User: The target is ThiS, a sulfur carrier protein from Bacteroidota, and the binder is a 78-residue minibinder.

Target sequence: MEILLNNKPDKIEGFKKLTVKELLNLKKYTYKMLIVRVNDKTVKSDDYEKTYIKEGDNVAVIHLMTGG

Starting binder: SSIREVLLKVYEKYLKKYPDEKEFLEEIFEILLEHFEEQLKQQGGQFSEEELDESFSKKATAIFDFAIKQLESFQSNQ

This is the structural model for those sequences.
């Protein structure tokens, strides 16, 4: 399947849909201070396992950078 | 309660400026609250309350500003 990930086309092999948690694991986005949006809706971490991403979705992963 | 009150003041400033992004701003607030509370536990008693409030306020403002700029850059692809 193909999505828009941080404004770039991204092809994800072996899935017709996947959860936000599965996407973060596949991309190795392990940083704890990040925010996920799917189609301009913010997805809270408690909802990662129950929020699905499908063909053509617009996904943003924002890494909150902190010095401390 | 001091950390929470500092973060709430910063959050309310950004919510007033970006009222349509409440869920996004709430998520930043929750992430920062947990992060700063962990930092305080590791450093507790080494700094005055005034020094901690000022430092957390500056850090929070920078992070909210960065997050909003990132959000705007992803929305510019209309």
């Amino acid at each position: 399947m193909e999505i828009l990930l941080n404004n770039k086309p991204d092809k994800i092999e072996g899935f017709k849909k996947l959860t936000v948690k599965e996407l973060l694991n596949l991309k190795k986005y392990t940083y704890k201070m990040l925010i996920v949006r799917v189609n301009d809706k913010t997805v809270k971490s408690d909802d990662y396992e129950k929020t699905y991403i499908k063909e053509g979705d617009n996904v943003a992963v924002i890494h909150l950078m902190t010095g401390g | 309660s001091s950390i929470r009150e500092v973060l709430l003041k910063v959050y309310e400033k950004y919510l007033k400026k970006y009222p349509d992004e409440k869920e996004f701003l709430e998520e930043i607030f929750e992430i920062l609250l947990e992060h700063f509370e962990e930092q305080l536990k590791q450093q507790g008693g080494q700094f005055s309350e005034e020094e901690l409030d000022e430092s957390f306020s500056k850090k929070a403002t920078a992070i909210f500003d960065f997050a909003i700029k990132q959000l705007e850059s992803f929305q510019s692809n209309q």

What does the site look like?

Expert: Target strands present hydrophobic I35, A60 and I62 alongside charged R37, while loops contribute N6, N7, M33, T42, K44, N58 and L64 through T66. The binder meets them mainly with helices 2 and 3. All structures and binding effects here are model predictions, with nothing measured.

User: Taking the starting binder as the parent sequence, what does I31V+Q39M do?

Expert: Predicted binding is essentially unchanged, so the parent sequence stays. In helix 2, the smaller valine at 31 keeps the target's M33 and L64 but no longer reaches I35. Neither residue at binder position 39 engages the target consistently.

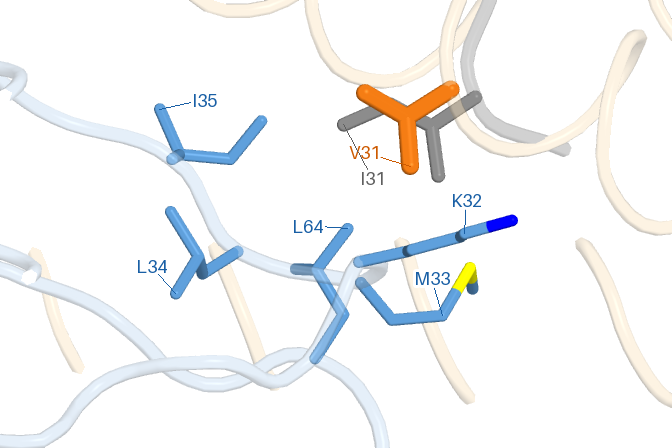
I31V near target M33, I35 and L64, with the old side chain gray, the new one orange and target residues blue. In every panel, a dashed line is a polar contact in that particular model; the text counts only contacts that most of the models share.

User: What about E26F+K59L+L71E?

Expert: The predicted effect is strongly negative. In helix 3, binder L71 rests against the target's R37. Glutamate forms a salt bridge there instead, but binder E21 loses its own, so the charge pairing may merely move at the cost of a hydrophobic contact. Binder F26 and L59 add little contact.

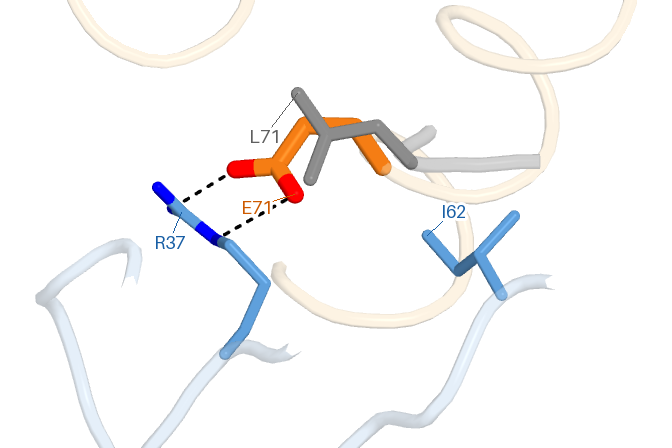
L71E beside target R37 and I62.

User: And I28M+L32A+L71Q?

Expert: This mutant ranks far worse. Binder Q71 hydrogen-bonds to the target's R37, M28 retains the contact with target I35, and A32 gives up a light touch on target M33. Position 71 may prefer a nonpolar side chain, though any of these mutations could contribute.

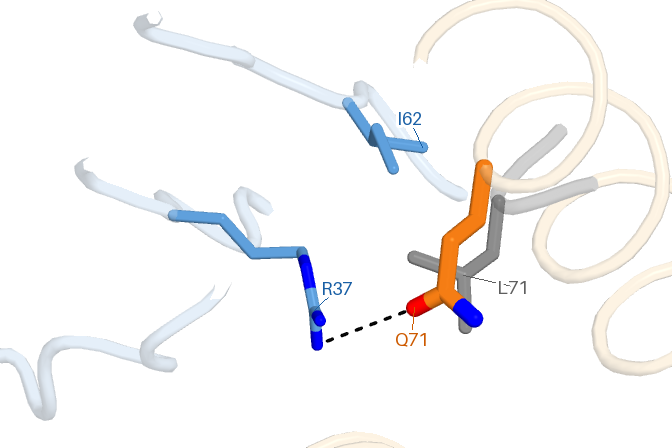
L71Q with target R37 and I62.

User: How does E27R+F74W fare?

Expert: It comes out about level in the prediction and is not kept. Binder R27 gives up the target's K44 but hydrogen-bonds to its Y48 and L34 backbone. In helix 3, the larger ring at 74 trades target N6 and I62 for R37, N58 and V59, with a hydrogen bond to N58. The mutations could each be neutral or could offset one another.

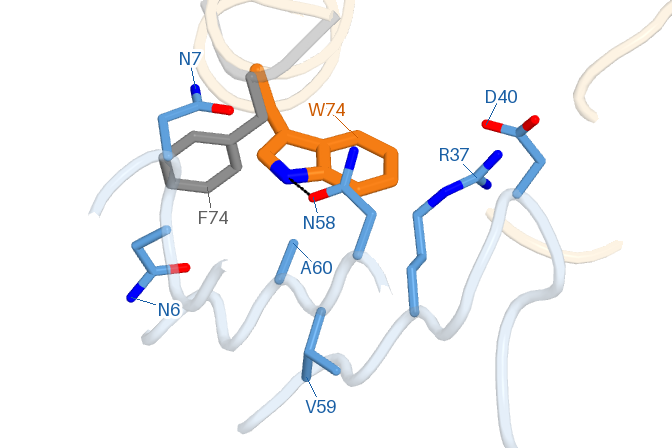
F74W among target N6, R37, N58, V59 and A60.

User: What happens with E23N+E26F+L32R?

Expert: It is predicted to diminish binding sharply. Binder N23 still only grazes the target's T42, F26 remains unengaged, and R32 leans on target M33. Binder H35 loses target T66, but that also happens in the neutral mutants, so the contacts leave the drop unexplained.

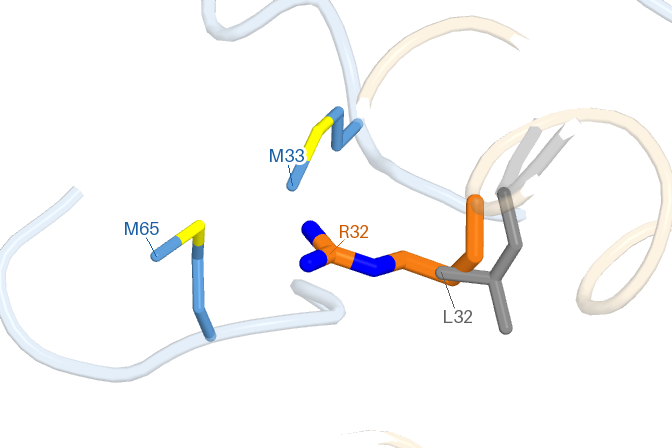
L32R near target M33 and M65.

User: What does F66N+F74W give?

Expert: The pair is expected to enhance affinity and becomes the parent sequence. Binder W74 spreads across the target's N6, R37, D40, N58, V59 and A60, and its backbone hydrogen-bonds to N7. Binder N66 only brushes target H63 and M65, while Q70 gains a hydrogen bond to the target's H63 backbone. The indole's broad coverage plausibly helps, but F74W gives no gain alongside E27R, so it cannot take sole credit.

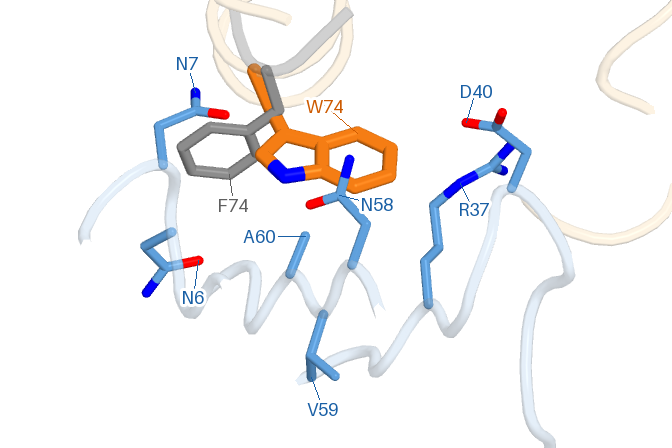
F74W with target N6, N7, R37, D40, N58, V59 and A60.

User: From that parent sequence, how does E27D+A62V+Q70I do?

Expert: It falls far behind in the prediction. The shorter binder D27 hydrogen-bonds to the target's T42 but lets go of I35 and K44. Binder I70 still meets target I62, yet its side chain cannot hydrogen-bond to the H63 backbone. Binder V62 makes only glancing contacts, and E21 loses its salt bridge to target R37. The lost polar links may add up.

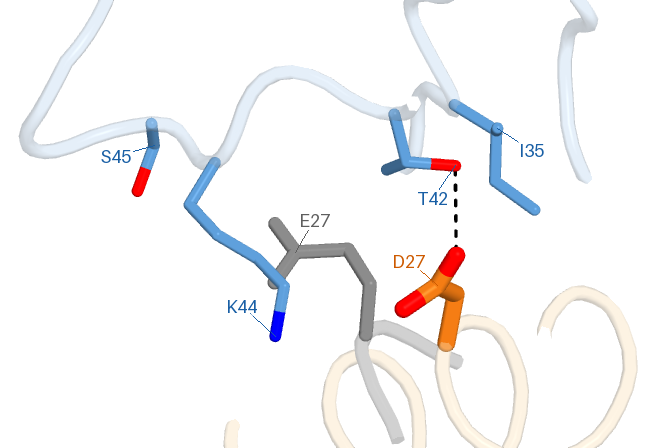
E27D near target I35, T42 and K44.

User: And E27Q+I28L+Q78L?

Expert: A large reduction in affinity is expected. Binder Q27 and L28 keep their predecessors' partners, although glutamine removes a negative charge near the target's K44. At the binder's C-terminus, L78 forfeits a hydrogen bond to target N58, and binder I63 also loses target L64. Any of these could matter.

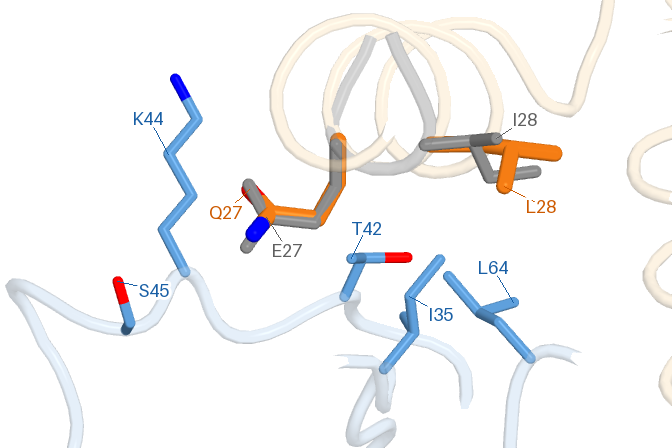
E27Q and I28L with target I35, T42, K44 and L64.

User: What is the effect of E27Y+A67G?

Expert: The predicted effect is negative. Binder Y27 keeps the target's I35 and K44, adds T42 and hydrogen-bonds to the S45 backbone, but binder E21's salt bridge to target R37 disappears. Binder G67 skims target I62 and L64 as alanine does, though glycine may destabilize helix 3.

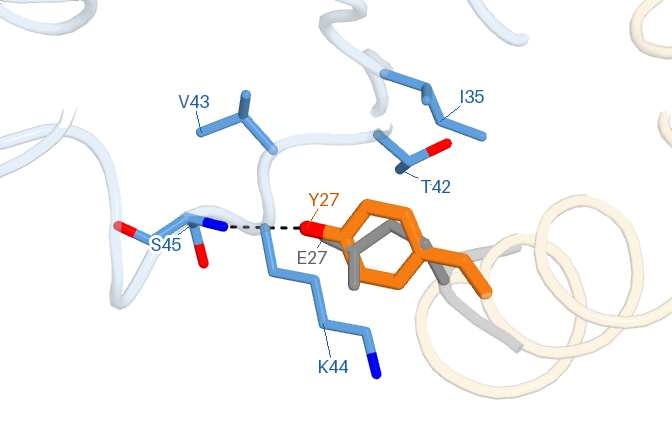
E27Y beside target I35, T42, K44 and S45.

User: How about N66L+L71N+W74F?

Expert: That ranks much worse. Binder F74 regains the target's I62 but surrenders R37, D40, N58 and V59. Binder N71 hydrogen-bonds to target R37 while losing I62, and L66 has no lasting contact. Binder Q70 also loses its bond to the target's H63 backbone, so helix 3 probably sits less snugly.

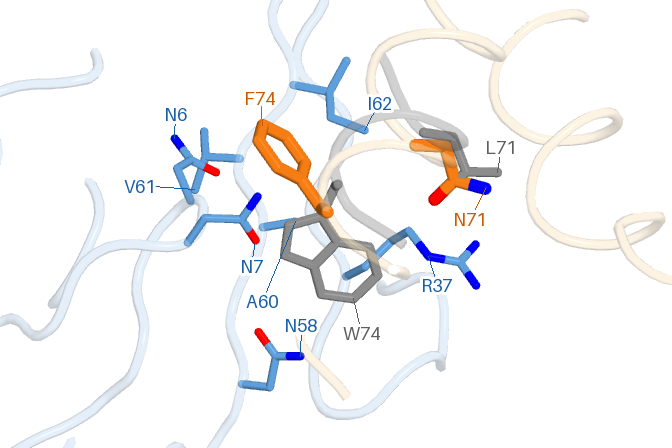
W74F and L71N near target N6, R37, N58, A60 and I62.

User: What does E27D+W74L do?

Expert: It is predicted to diminish binding. Binder L74 stays near the target's N6, N7 and I62, leaving the wider patch around N58 and A60. Binder D27 again exchanges target I35 and K44 for T42, and binder E21 and L71 both lose target R37. Both new side chains are smaller, so lost reach is a plausible cause.

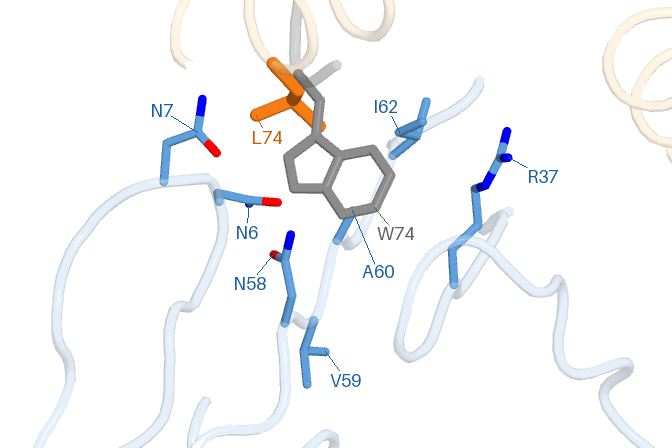
W74L with target N6, N7, N58, A60 and I62.

User: And L32M+L71H?

Expert: This mutant comes out well behind in the prediction. Binder H71 keeps the target's R37 and I62 and adds a hydrogen bond to R37, but binder E21's salt bridge goes. Binder M32, like leucine, just brushes target M33. Every polar replacement at 71 bonds to R37 yet appears in a much poorer mutant, which suggests leucine suits the spot, though none is tested alone.

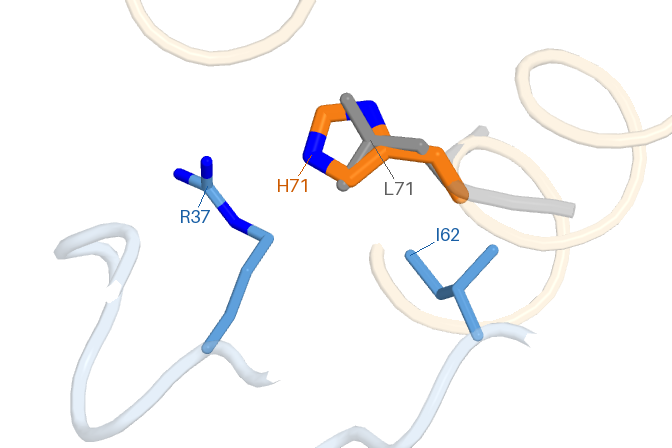
L71H beside target R37 and I62.

User: What comes of I63R+Q75L?

Expert: Expected affinity drops steeply. In helix 3, binder I63 nestles against the target's L64 and T66, whereas arginine shifts to M65 and hydrogen-bonds to the L64 backbone. Binder L75 loses a faint contact with target R37, and Q70 loses its bond to the target's H63 backbone. A long, charged side chain may fit this largely nonpolar loop poorly.

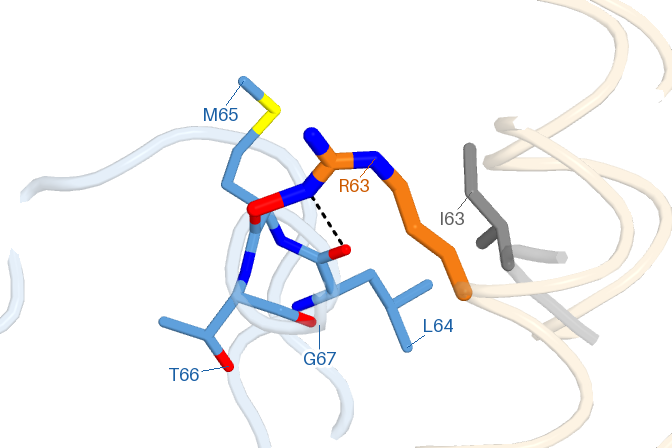
I63R near target L64, M65 and T66.

User: How does E23D+I28A+E30A fare?

Expert: It is predicted to boost binding, and all three helix 2 mutations enter the parent sequence. Where binder E23 only grazes the target's T42, D23 hydrogen-bonds to its side chain and backbone and forms a salt bridge with R37. Binder A28 keeps target L64 but releases I35, and A30 drops a marginal contact with target K44. The aspartate's network is an appealing explanation, possibly aided by the smaller alanines, but no mutant separates them.

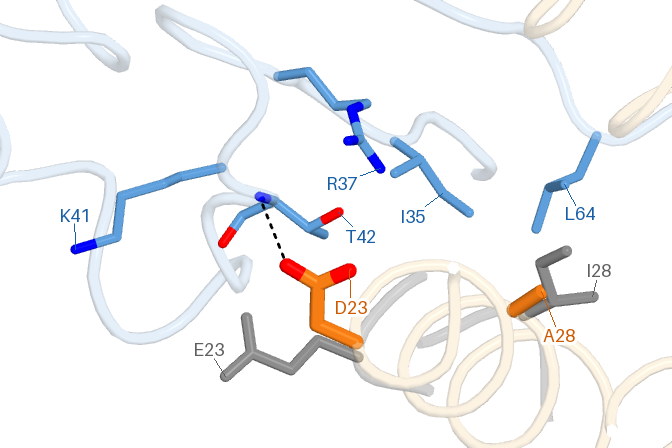
E23D and I28A with target I35, R37, T42 and L64.

User: On that background, what does H35F+Q70R do?

Expert: It ranks worse. Binder F35 adds the target's M65 to its M33 contact. Binder R70 stays against target I62 but lacks glutamine's hydrogen bond to the H63 backbone, and W74 loses its bond to target N58. As with isoleucine at 70, the missing backbone bond may be costly.

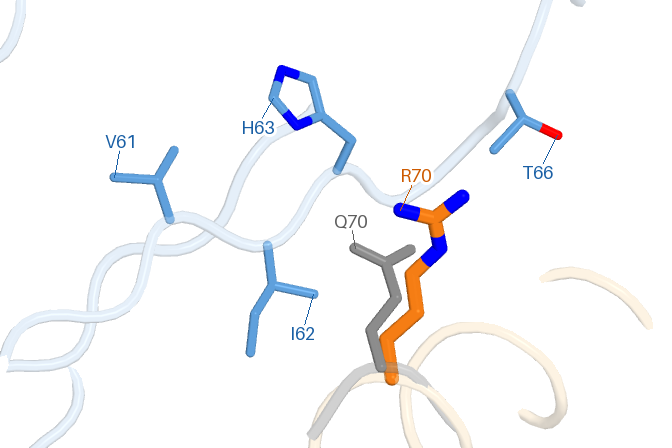
Q70R near target I62 and H63.

User: What about E21Y+F24G+A67I?

Expert: The predicted effect is heavily negative. Tyrosine at binder loop position 21 cannot form the salt bridge with the target's R37. Binder G24 makes a backbone hydrogen bond to target T42, but the ring covering I35 and I62 is gone. Binder I67 presses more fully against target I62 and L64, apparently without making up for those losses.

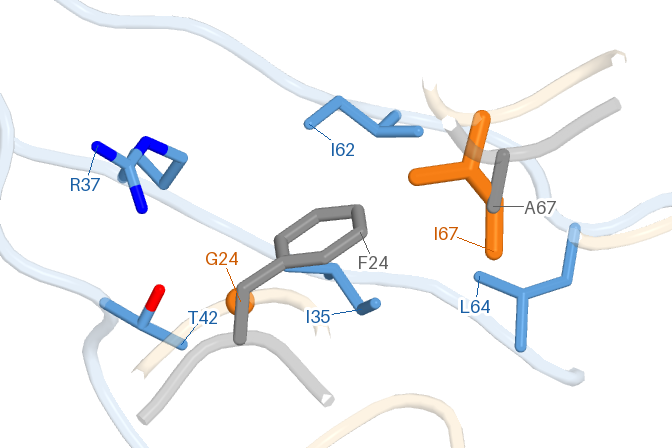
F24G and A67I among target I35, T42, I62 and L64.

User: And E27P+A28G+A67S?

Expert: This one is expected to reduce affinity. Binder P27 holds only the target's T42, giving up I35, K44 and a hydrogen bond to the S45 backbone. Binder G28 loosens its contact with target L64, while S67 stays peripheral. Adjacent proline and glycine probably also destabilize helix 2.

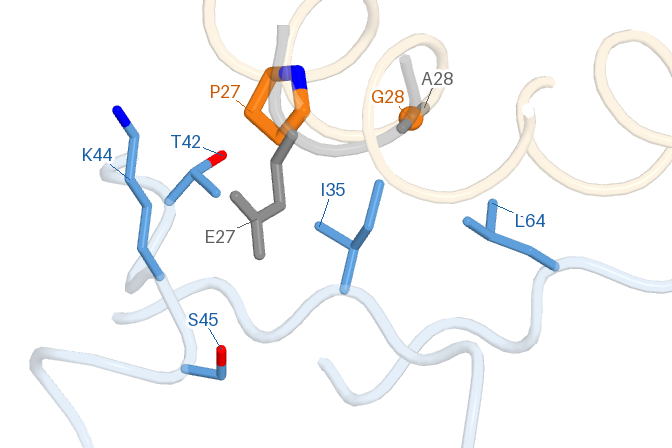
E27P and A28G near target I35, T42, K44, S45 and L64.

User: Which design is best overall?

Expert: The one carrying E23D+I28A+E30A+F66N+F74W, which ranks far better than the start and has a confidently predicted interface.

Final sequence: SSIREVLLKVYEKYLKKYPDEKDFLEEAFAILLEHFEEQLKQQGGQFSEEELDESFSKKATAIFDNAIKQLESWQSNQ

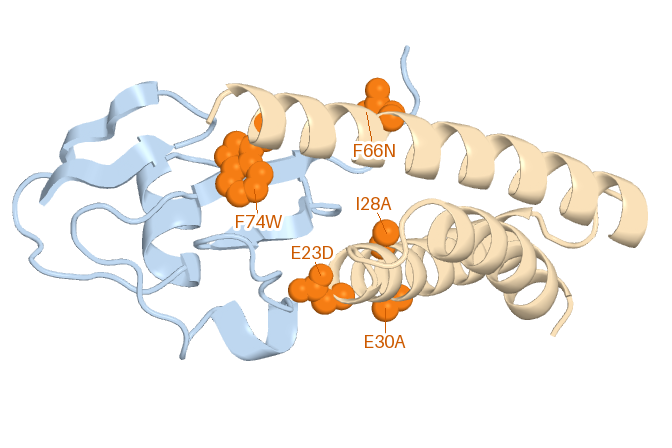
The whole final complex, target pale blue and binder pale orange, with side chains that differ from the start as orange spheres.

User: So what does this target want from a binder?

Expert: The predictions favor a hydrophobic center with polar anchors around it, though combined mutations make each preference an inference. Binder F24 covers the target's I35 and I62, I31 meets M33 and L64, I63 meets L64 through T66, and L71 meets R37 and I62. Valine appears tolerable at 31, and alanine suffices at 28. Position 74 suits tryptophan, spanning the target's N6, N58 and A60 region, with asparagine at 66 in the best design.

For anchors, the predictions favor binder E21 and D23 pairing with target R37, D23 also bonding to T42, and Q70 bonding to the H63 backbone. Binder E27 reaches target I35, K44 and S45, and no replacement there appears in an improved mutant.

They disfavor polar or charged residues at binder positions 63 and 71, even with a new hydrogen bond, along with smaller side chains at 24 and 74 and glycine or proline within the contacting helices.